# Fitting a minibinder to a PTS EIIB domain

How can a small helical protein cover exposed hydrophobic side chains while accommodating the arginines and polar groups beside them? That is the problem posed by this site, a patch of strands and loops on a PTS EIIB type-1 domain-containing protein from Actinomycetales. All structures and outcomes here are predictions from a structural model, plausible but untested by experiment.

Target sequence: MTQAQQIIDALGGSDNITDLEACITRLRSQLVDPALVDEEALSKAGTFGVVTVGKTVQVIVGPSAEKVAEEINKLR

Starting binder, 73 residues: SNDDEDDEIIKEIAKKLLNLYKKLKKNPGDEEAIKEMHEALKELAKKVGRGEEKVKAIKKPTRKDLIEIYLEF

In silico complex, binder last:
């Protein structure tokens, strides 16, 4: 399973993600239900942490953020 | 190589920034954390080649300034 698919699953699946883009070292995701986020699964996927502001969930992935976001959007 | 070293440095800065963000959420008056966060944001902006002028333009950074930049960065 790719990192991109692991992150999709940890964010509650494709149906839970209304928008996702990269910014520098992080993914910015707009979620239908932020409560579905599985932070342990995000950590196991190799992410460094999460910052949540309302329905915006920011996942710190490091310098690969743009590539990871591209793969996620391709899969979802 | 240069790319591998930069990637490792960027990873460490991203982790440091997350820790400083959490620190400042718990203790808004932590002036040393404010200074450290400002320096880390400048370093990140320089390494990724984006936003350095915006971060450097802040002469006397406040917690609010730095968190706003961090959340938009």
């Amino acid at each position: 399973m790719t990192q991109a698919q692991q992150i999709i699953d940890a964010l509650g699946g494709s149906d839970n993600i209304t928008d996702l883009e990269a910014c520098i070292t992080r993914l910015r995701s707009q979620l239908v239900d932020p409560a579905l986020v599985d932070e342990e699964a995000l950590s196991k996927a190799g992410t460094f942490g999460v910052v949540t502001v309302g329905k915006t969930v920011q996942v710190i992935v490091g310098p690969s953020a743009e590539k990871v976001a591209e793969e996620i959007n391709k899969l979802r | 190589s240069n790319d591998d070293e930069d990637d490792e440095i960027i990873k460490e800065i991203a982790k440091k920034l997350l820790n400083l963000y959490k620190k400042l959420k718990k203790n808004p008056g932590d002036e040393e954390a404010i200074k450290e966060m400002h320096e880390a944001l400048k370093e990140l902006a320089k390494k990724v080649g984006r936003g350095e002028e915006k971060v450097k333009a802040i002469k006397k950074p406040t917690r609010k300034d730095l968190i706003e930049i961090y959340l938009e960065f």

At the start, the binder's helix 1 lies against target T25, F48, G49, V51 and P63. Helix 2 and the terminal F73 meet target I24, while helix 4 reaches target R26, R28, V53 and Q58. Each mutant is made from, and compared with, the baseline, meaning the best design so far. Residues belong to the binder unless marked as the target's.

## 1. Y70A

Problem: Does Y70A, in helix 4, make a better or a worse binder?

Solution: A far worse one, by prediction. Y70 rests against target R26 and hydrogen-bonds to it through the backbone. With alanine, the binder cannot be placed reliably, suggesting that the ring helps seat it. The starting design remains the baseline.

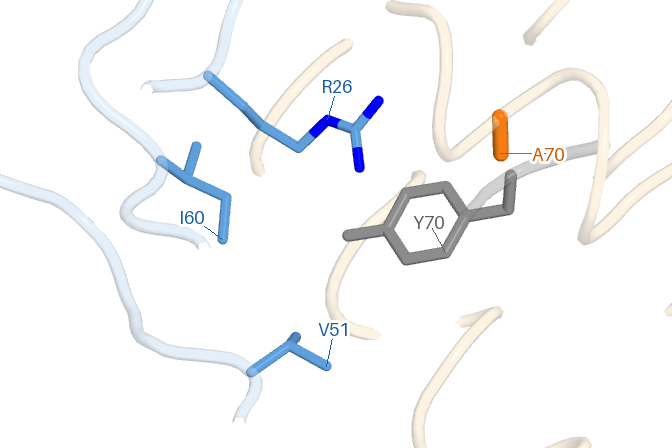
Y70A beside target R26, V51 and I60, with the old side chain gray, the new one orange and target residues blue. Each close-up shows one of several predicted models, with close polar atoms joined by dashes; the text counts only contacts that most of the models share.

## 2. D6N, A14L and E72Q

Problem: Do D6N, A14L and E72Q strengthen binding?

Solution: Yes, predicted binding strengthens. In helix 1, L14 keeps alanine's contact with target T25 and also reaches target I60, plausibly filling a hydrophobic gap. Position 6 has no lasting contact either way. Position 72 loses its backbone hydrogen bond to target R28 and L44 leaves target I24, but the F73 backbone gains hydrogen bonds to target T25. No substitution can take sole credit, and all three enter the new baseline.

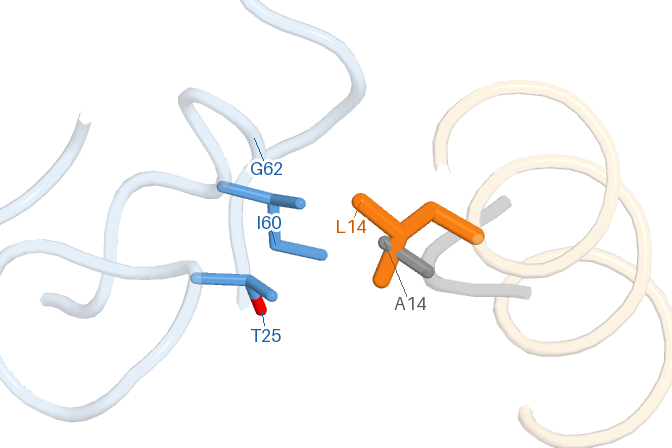
A14L with target T25, I60 and G62.

## 3. L14S, V48M and Y70K

Problem: Categorise L14S with V48M and Y70K: affinity-enhancing, affinity-reducing or affinity-neutral.

Solution: Strongly affinity-reducing in the model, which finds no dependable bound arrangement. Serine is probably too short to reach target I60, and lysine would bring positive charge beside target R26. The effect of methionine, where V48 of helix 2 meets target I24, cannot be separated out. The baseline stands.

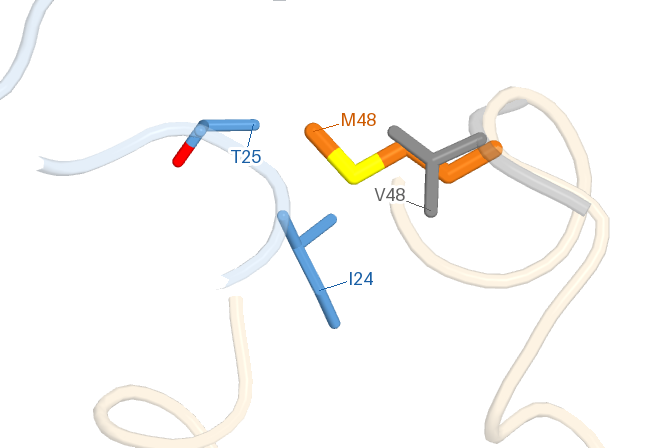
V48M near target I24 and T25, with the mutant laid onto the earlier design's pose.

## 4. L14R, K15R and L18F

Problem: Is the binder better or worse with L14R, K15R and L18F in helix 1?

Solution: It is predicted to be much worse, and its placement becomes uncertain. In the baseline, L14 meets target T25 and I60, K15 lies on target F48, and L18 grazes target F48, G49 and V51. Charge at 14 or bulk at 18 may suit this largely nonpolar surface poorly. None is kept.

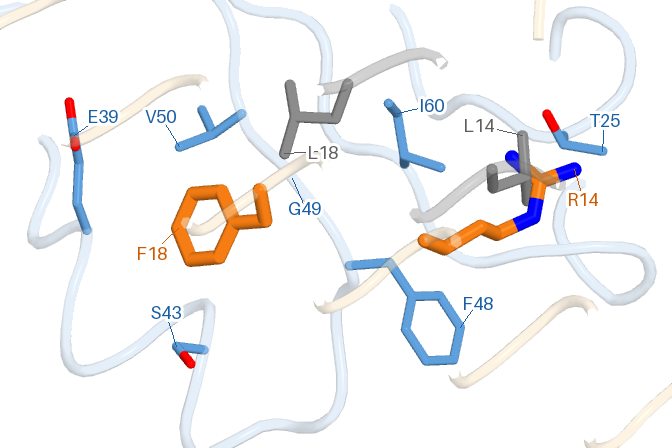
L14R and L18F among target residues including T25, F48, G49 and I60.

## 5. D7E, I10M and F73D

Problem: Does binding tighten with D7E, I10M and F73D?

Solution: No, modelled binding gets weaker. Positions 7 and 10 of helix 1 now only brush target P63. D73 gives up phenylalanine's packing against target I24, instead touching target C23 and R26 and hydrogen-bonding to target I24, T25 and R26. The new polar contacts apparently fail to repay the lost packing, so the baseline stays.

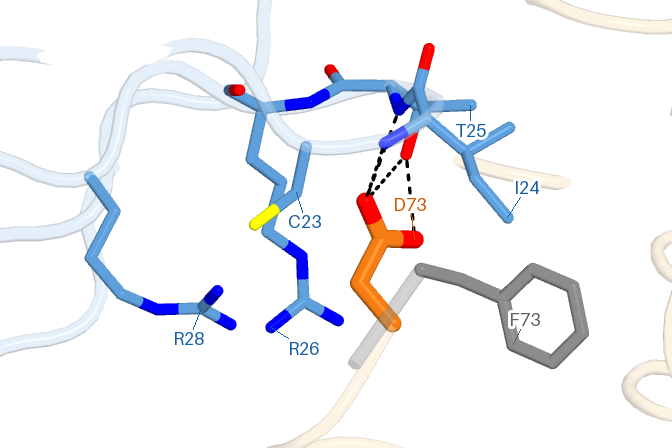
F73D with target C23, I24, T25, R26 and R28.

## 6. K11I, K15H and F73A

Problem: Are K11I, K15H and F73A together affinity-enhancing, affinity-reducing or affinity-neutral?

Solution: Affinity-reducing, by a large computed margin. Positions 11 and 15 still touch target F48. A73 retains the backbone hydrogen bonds to target T25 but loses contact with target I24. The missing ring is a plausible cause, though this mutant does not isolate it. The baseline is unchanged.

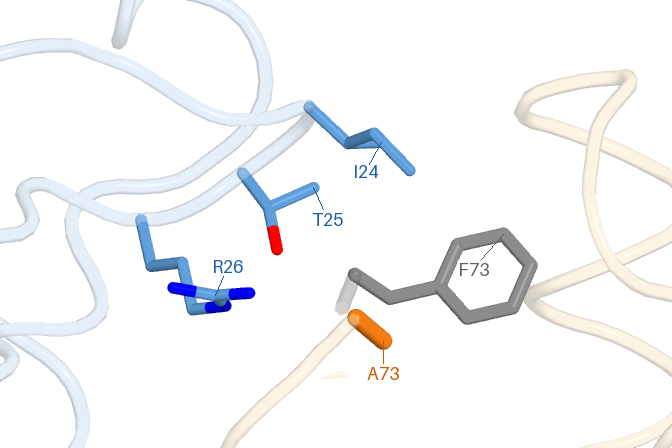
F73A beside target I24, T25 and R26.

## 7. L18T, Y70E and F73M

Problem: Would you expect a better or a worse binder from L18T, Y70E and F73M?

Solution: The prediction is a far worse binder, with no well-defined complex. L18 makes only glancing contact in the baseline, so removing the rings that lie against target R26 and I24 seems the likelier cause. The mutant is set aside.

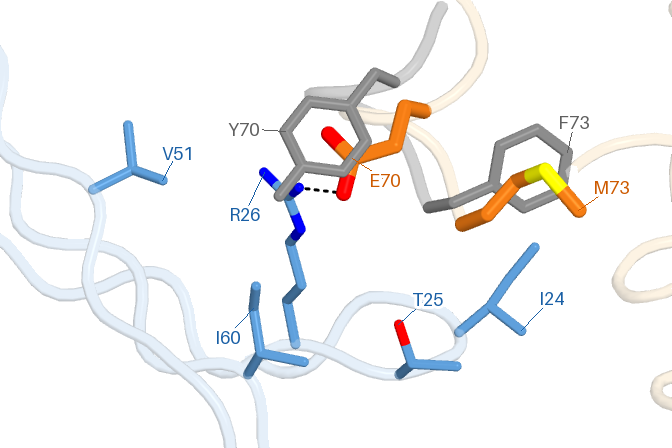
F73M and Y70E with target I24, T25, R26, V51 and I60.

## 8. L14A, V48K and Q72D

Problem: Do L14A, V48K and Q72D strengthen binding?

Solution: No, predicted binding is much weaker. A14 no longer reaches target I60, while K48 still touches target I24. Other features of the starting design return: the backbone at 72 bonds to target R28, L44 meets target I24, and F73 lacks its hydrogen bonds to target T25. A charge beside target I24 may add to the cost. The baseline holds.

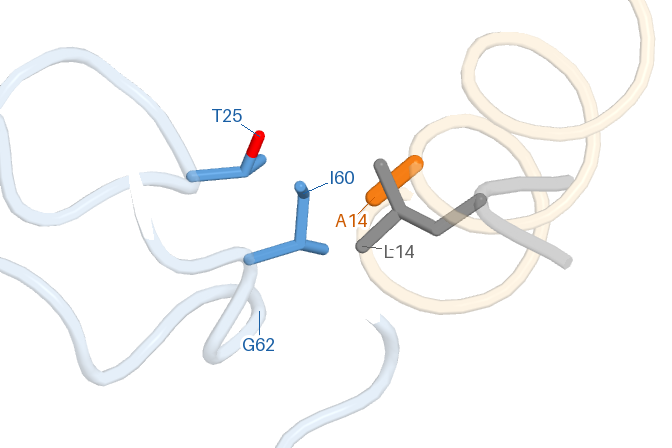
L14A with target T25, I60 and G62.

## 9. K15R

Problem: Categorise K15R: affinity-enhancing, affinity-reducing or affinity-neutral.

Solution: About affinity-neutral, as computed. Arginine lies on target F48 as lysine does, presumably because both offer a long aliphatic stem, and L14 gains contact with that ring too. This points toward L14R or L18F as the trouble in mutant 4. The baseline keeps K15.

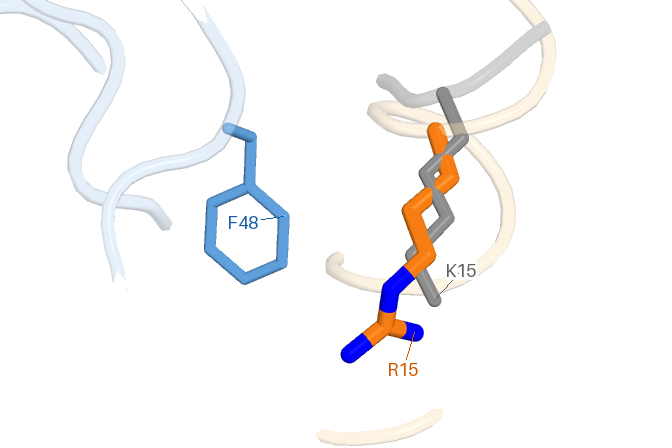
K15R beside target F48.

## 10. Y70W, Q72Y and F73D

Problem: Could you assess whether Y70W, Q72Y and F73D make the binder better or worse?

Solution: Far worse, in the model. W70 keeps the backbone hydrogen bond to target R26 but no longer packs against it, so aromatic character alone may not suffice. Y72 and D73 only skim the target, and L71 leaves target V53. New L18 contacts with target F48 and I60 apparently do not compensate. Nothing is carried forward.

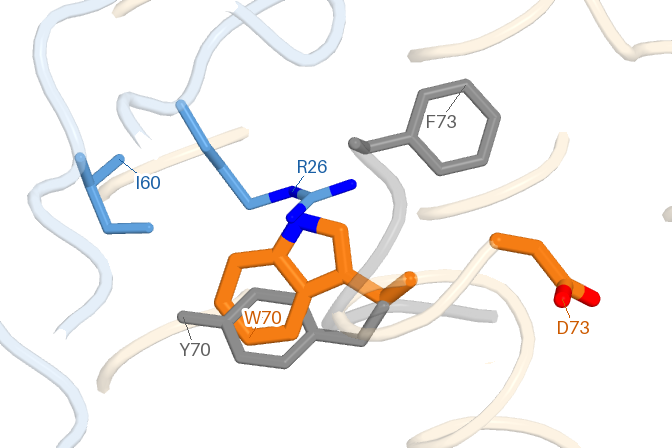
F73D and Y70W near target R26 and I60, with the old binder laid onto the new pose.

## 11. Y70A

Problem: Does Y70A strengthen binding when made in the current baseline?

Solution: No, expected binding falls steeply. The backbone hydrogen bond to target R26 survives, but the packing there disappears, and neighbouring L71 loses both its contact with target V53 and its hydrogen bond to target Q58. Tyrosine appears to position this end of helix 4, and it stays.

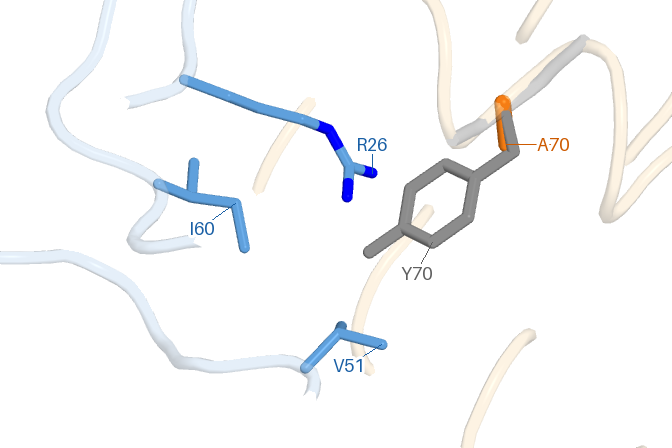
Y70A with target R26, V51 and I60.

## 12. K11W, Y70D and Q72L

Problem: Does combining K11W, Y70D and Q72L enhance affinity, reduce it or leave it alone?

Solution: It greatly reduces predicted affinity. In the baseline, K11 lies on target F48, Y70 lies on target R26, and Q72 is peripheral. The mutant has no trustworthy placement from which to read new contacts. Losing tyrosine could be explanation enough, and the baseline stands.

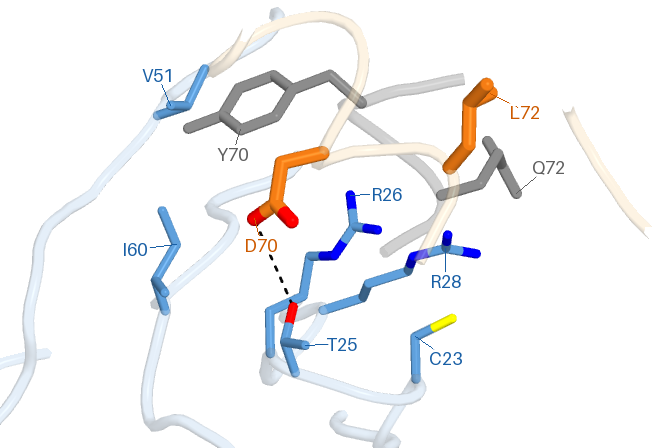
Y70D and Q72L among target residues including C23, R26 and R28.

## 13. Y70E

Problem: Does Y70E alone give a better or a worse binder?

Solution: A much worse binder is predicted. Glutamate forms a salt bridge with target R26, but tyrosine's packing and backbone hydrogen bond are gone, as is the bond from L71 to target Q58. Charge pairing seems a poor replacement for the ring, perhaps because stripping water from a carboxylate is costly. Y70 is retained.

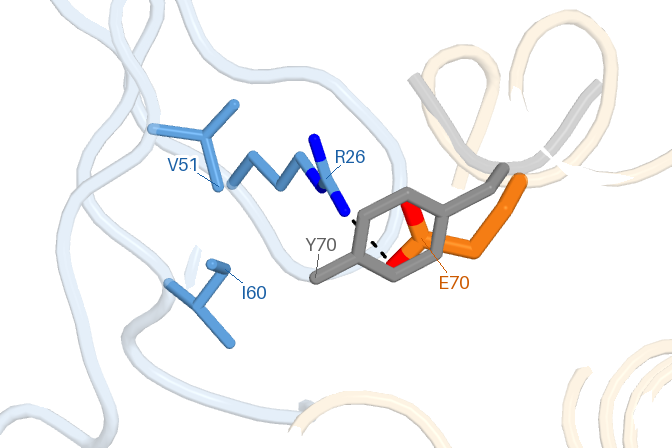
Y70E beside target R26, V51 and I60.

## 14. Q72A

Problem: Does Q72A, in helix 4, strengthen binding?

Solution: No, modelled binding stays about the same. Alanine grazes target C23, I24 and R28 just as glutamine does. The glutamine side chain therefore probably adds little, although removing glutamate may still matter in mutant 2. The baseline keeps Q72.

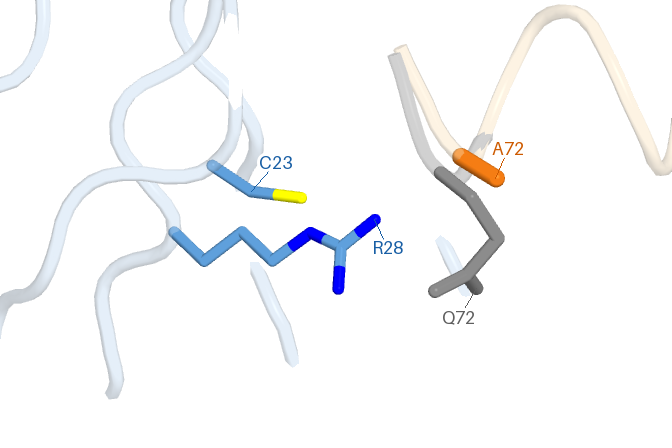
Q72A with target C23 and R28.

## 15. R50E

Problem: Categorise R50E, in the loop after helix 2: affinity-enhancing, affinity-reducing or affinity-neutral.

Solution: Roughly affinity-neutral, by prediction. Both residues rest against target I24. Reversing the charge makes little difference, which suggests that this contact does not depend on the charged tip. R50 stays.

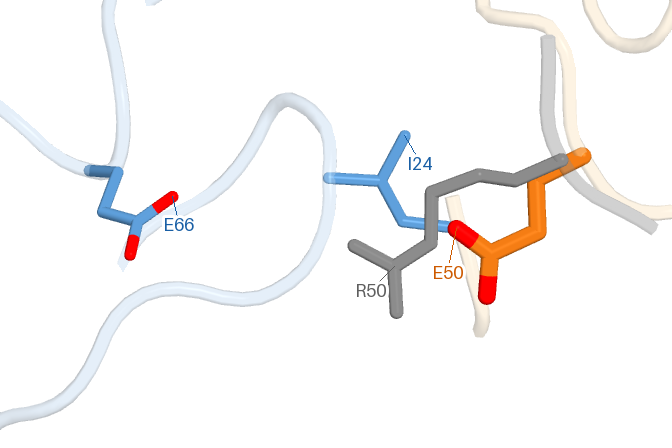
R50E near target I24 and E66.

## 16. G51L

Problem: Does G51L, in the same loop, make a better or a worse binder?

Solution: A better binder, according to the model. Glycine makes no lasting contact, whereas leucine reaches target I24, joining V48, R50 and F73 around it. Covering more of that hydrophobic side chain plausibly outweighs the loss of the L71 backbone hydrogen bond to target Q58. G51L enters the baseline.

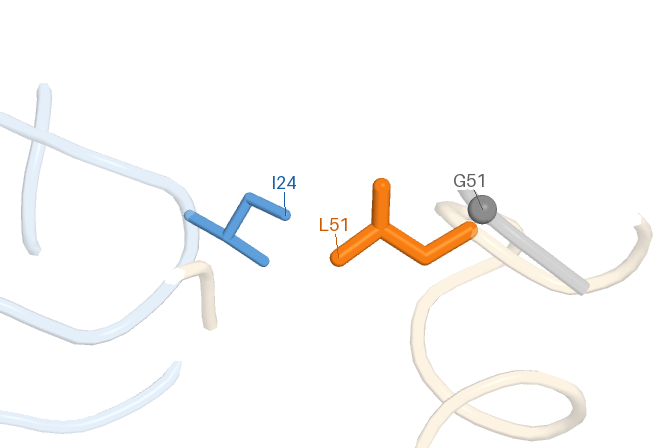
G51L beside target I24.

## 17. K11I

Problem: Does K11I alone, in helix 1, strengthen binding?

Solution: Yes, predicted binding strengthens. Both side chains lie against target F48, so the contacts do not explain the gain, though an uncharged, branched residue may suit the ring better. The loss in mutant 6 thus probably comes from its other substitutions. K11I is kept.

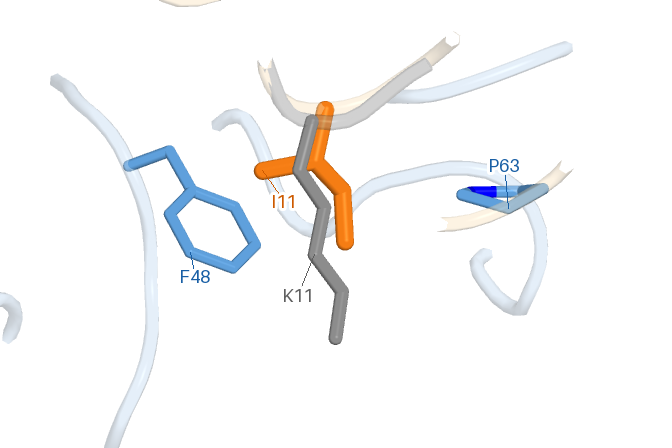
K11I with target F48 and P63.

## The resulting design

The best design overall carries D6N, K11I, A14L, G51L and E72Q. It is predicted to be a far better binder than the start, and its interface is modelled with confidence.

Final sequence: SNDDENDEIIIEILKKLLNLYKKLKKNPGDEEAIKEMHEALKELAKKVGRLEEKVKAIKKPTRKDLIEIYLQF

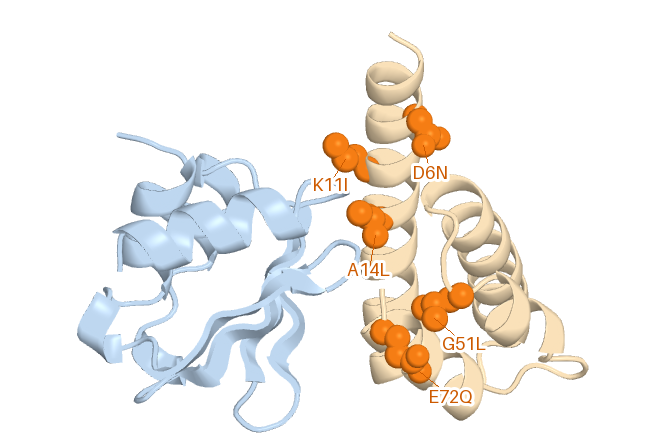
The whole final complex, with the target pale blue, the binder pale orange and side chains that differ from the start shown as orange spheres.

## What this target wants from a binder

The predictions most clearly favor tyrosine at position 70, lying against target R26, with L71 beside it on target V53 and their backbones hydrogen-bonding to target R26 and R28. Alanine or glutamate at 70 is very costly alone, and every combination that replaces the tyrosine also fares badly, even with tryptophan.

Around target I24, the predictions favor hydrophobic cover from V48, L51 and F73, with the F73 backbone bonding to target I24 and T25. Along helix 1, they favor isoleucine at 11 against target F48 and leucine at 14 across target T25 and I60, while D7 and I10 meet target P63. Of these choices, only L51 and I11 are tested singly.

There is some latitude elsewhere: lysine or arginine at 15, arginine or glutamate at 50, and glutamine or alanine at 72. On the evidence of combined substitutions, the predictions disfavor small or charged residues at 14 and replacing the ring at 73. Above all, they advise against giving up ring packing at this site in exchange for a salt bridge or extra hydrogen bonds.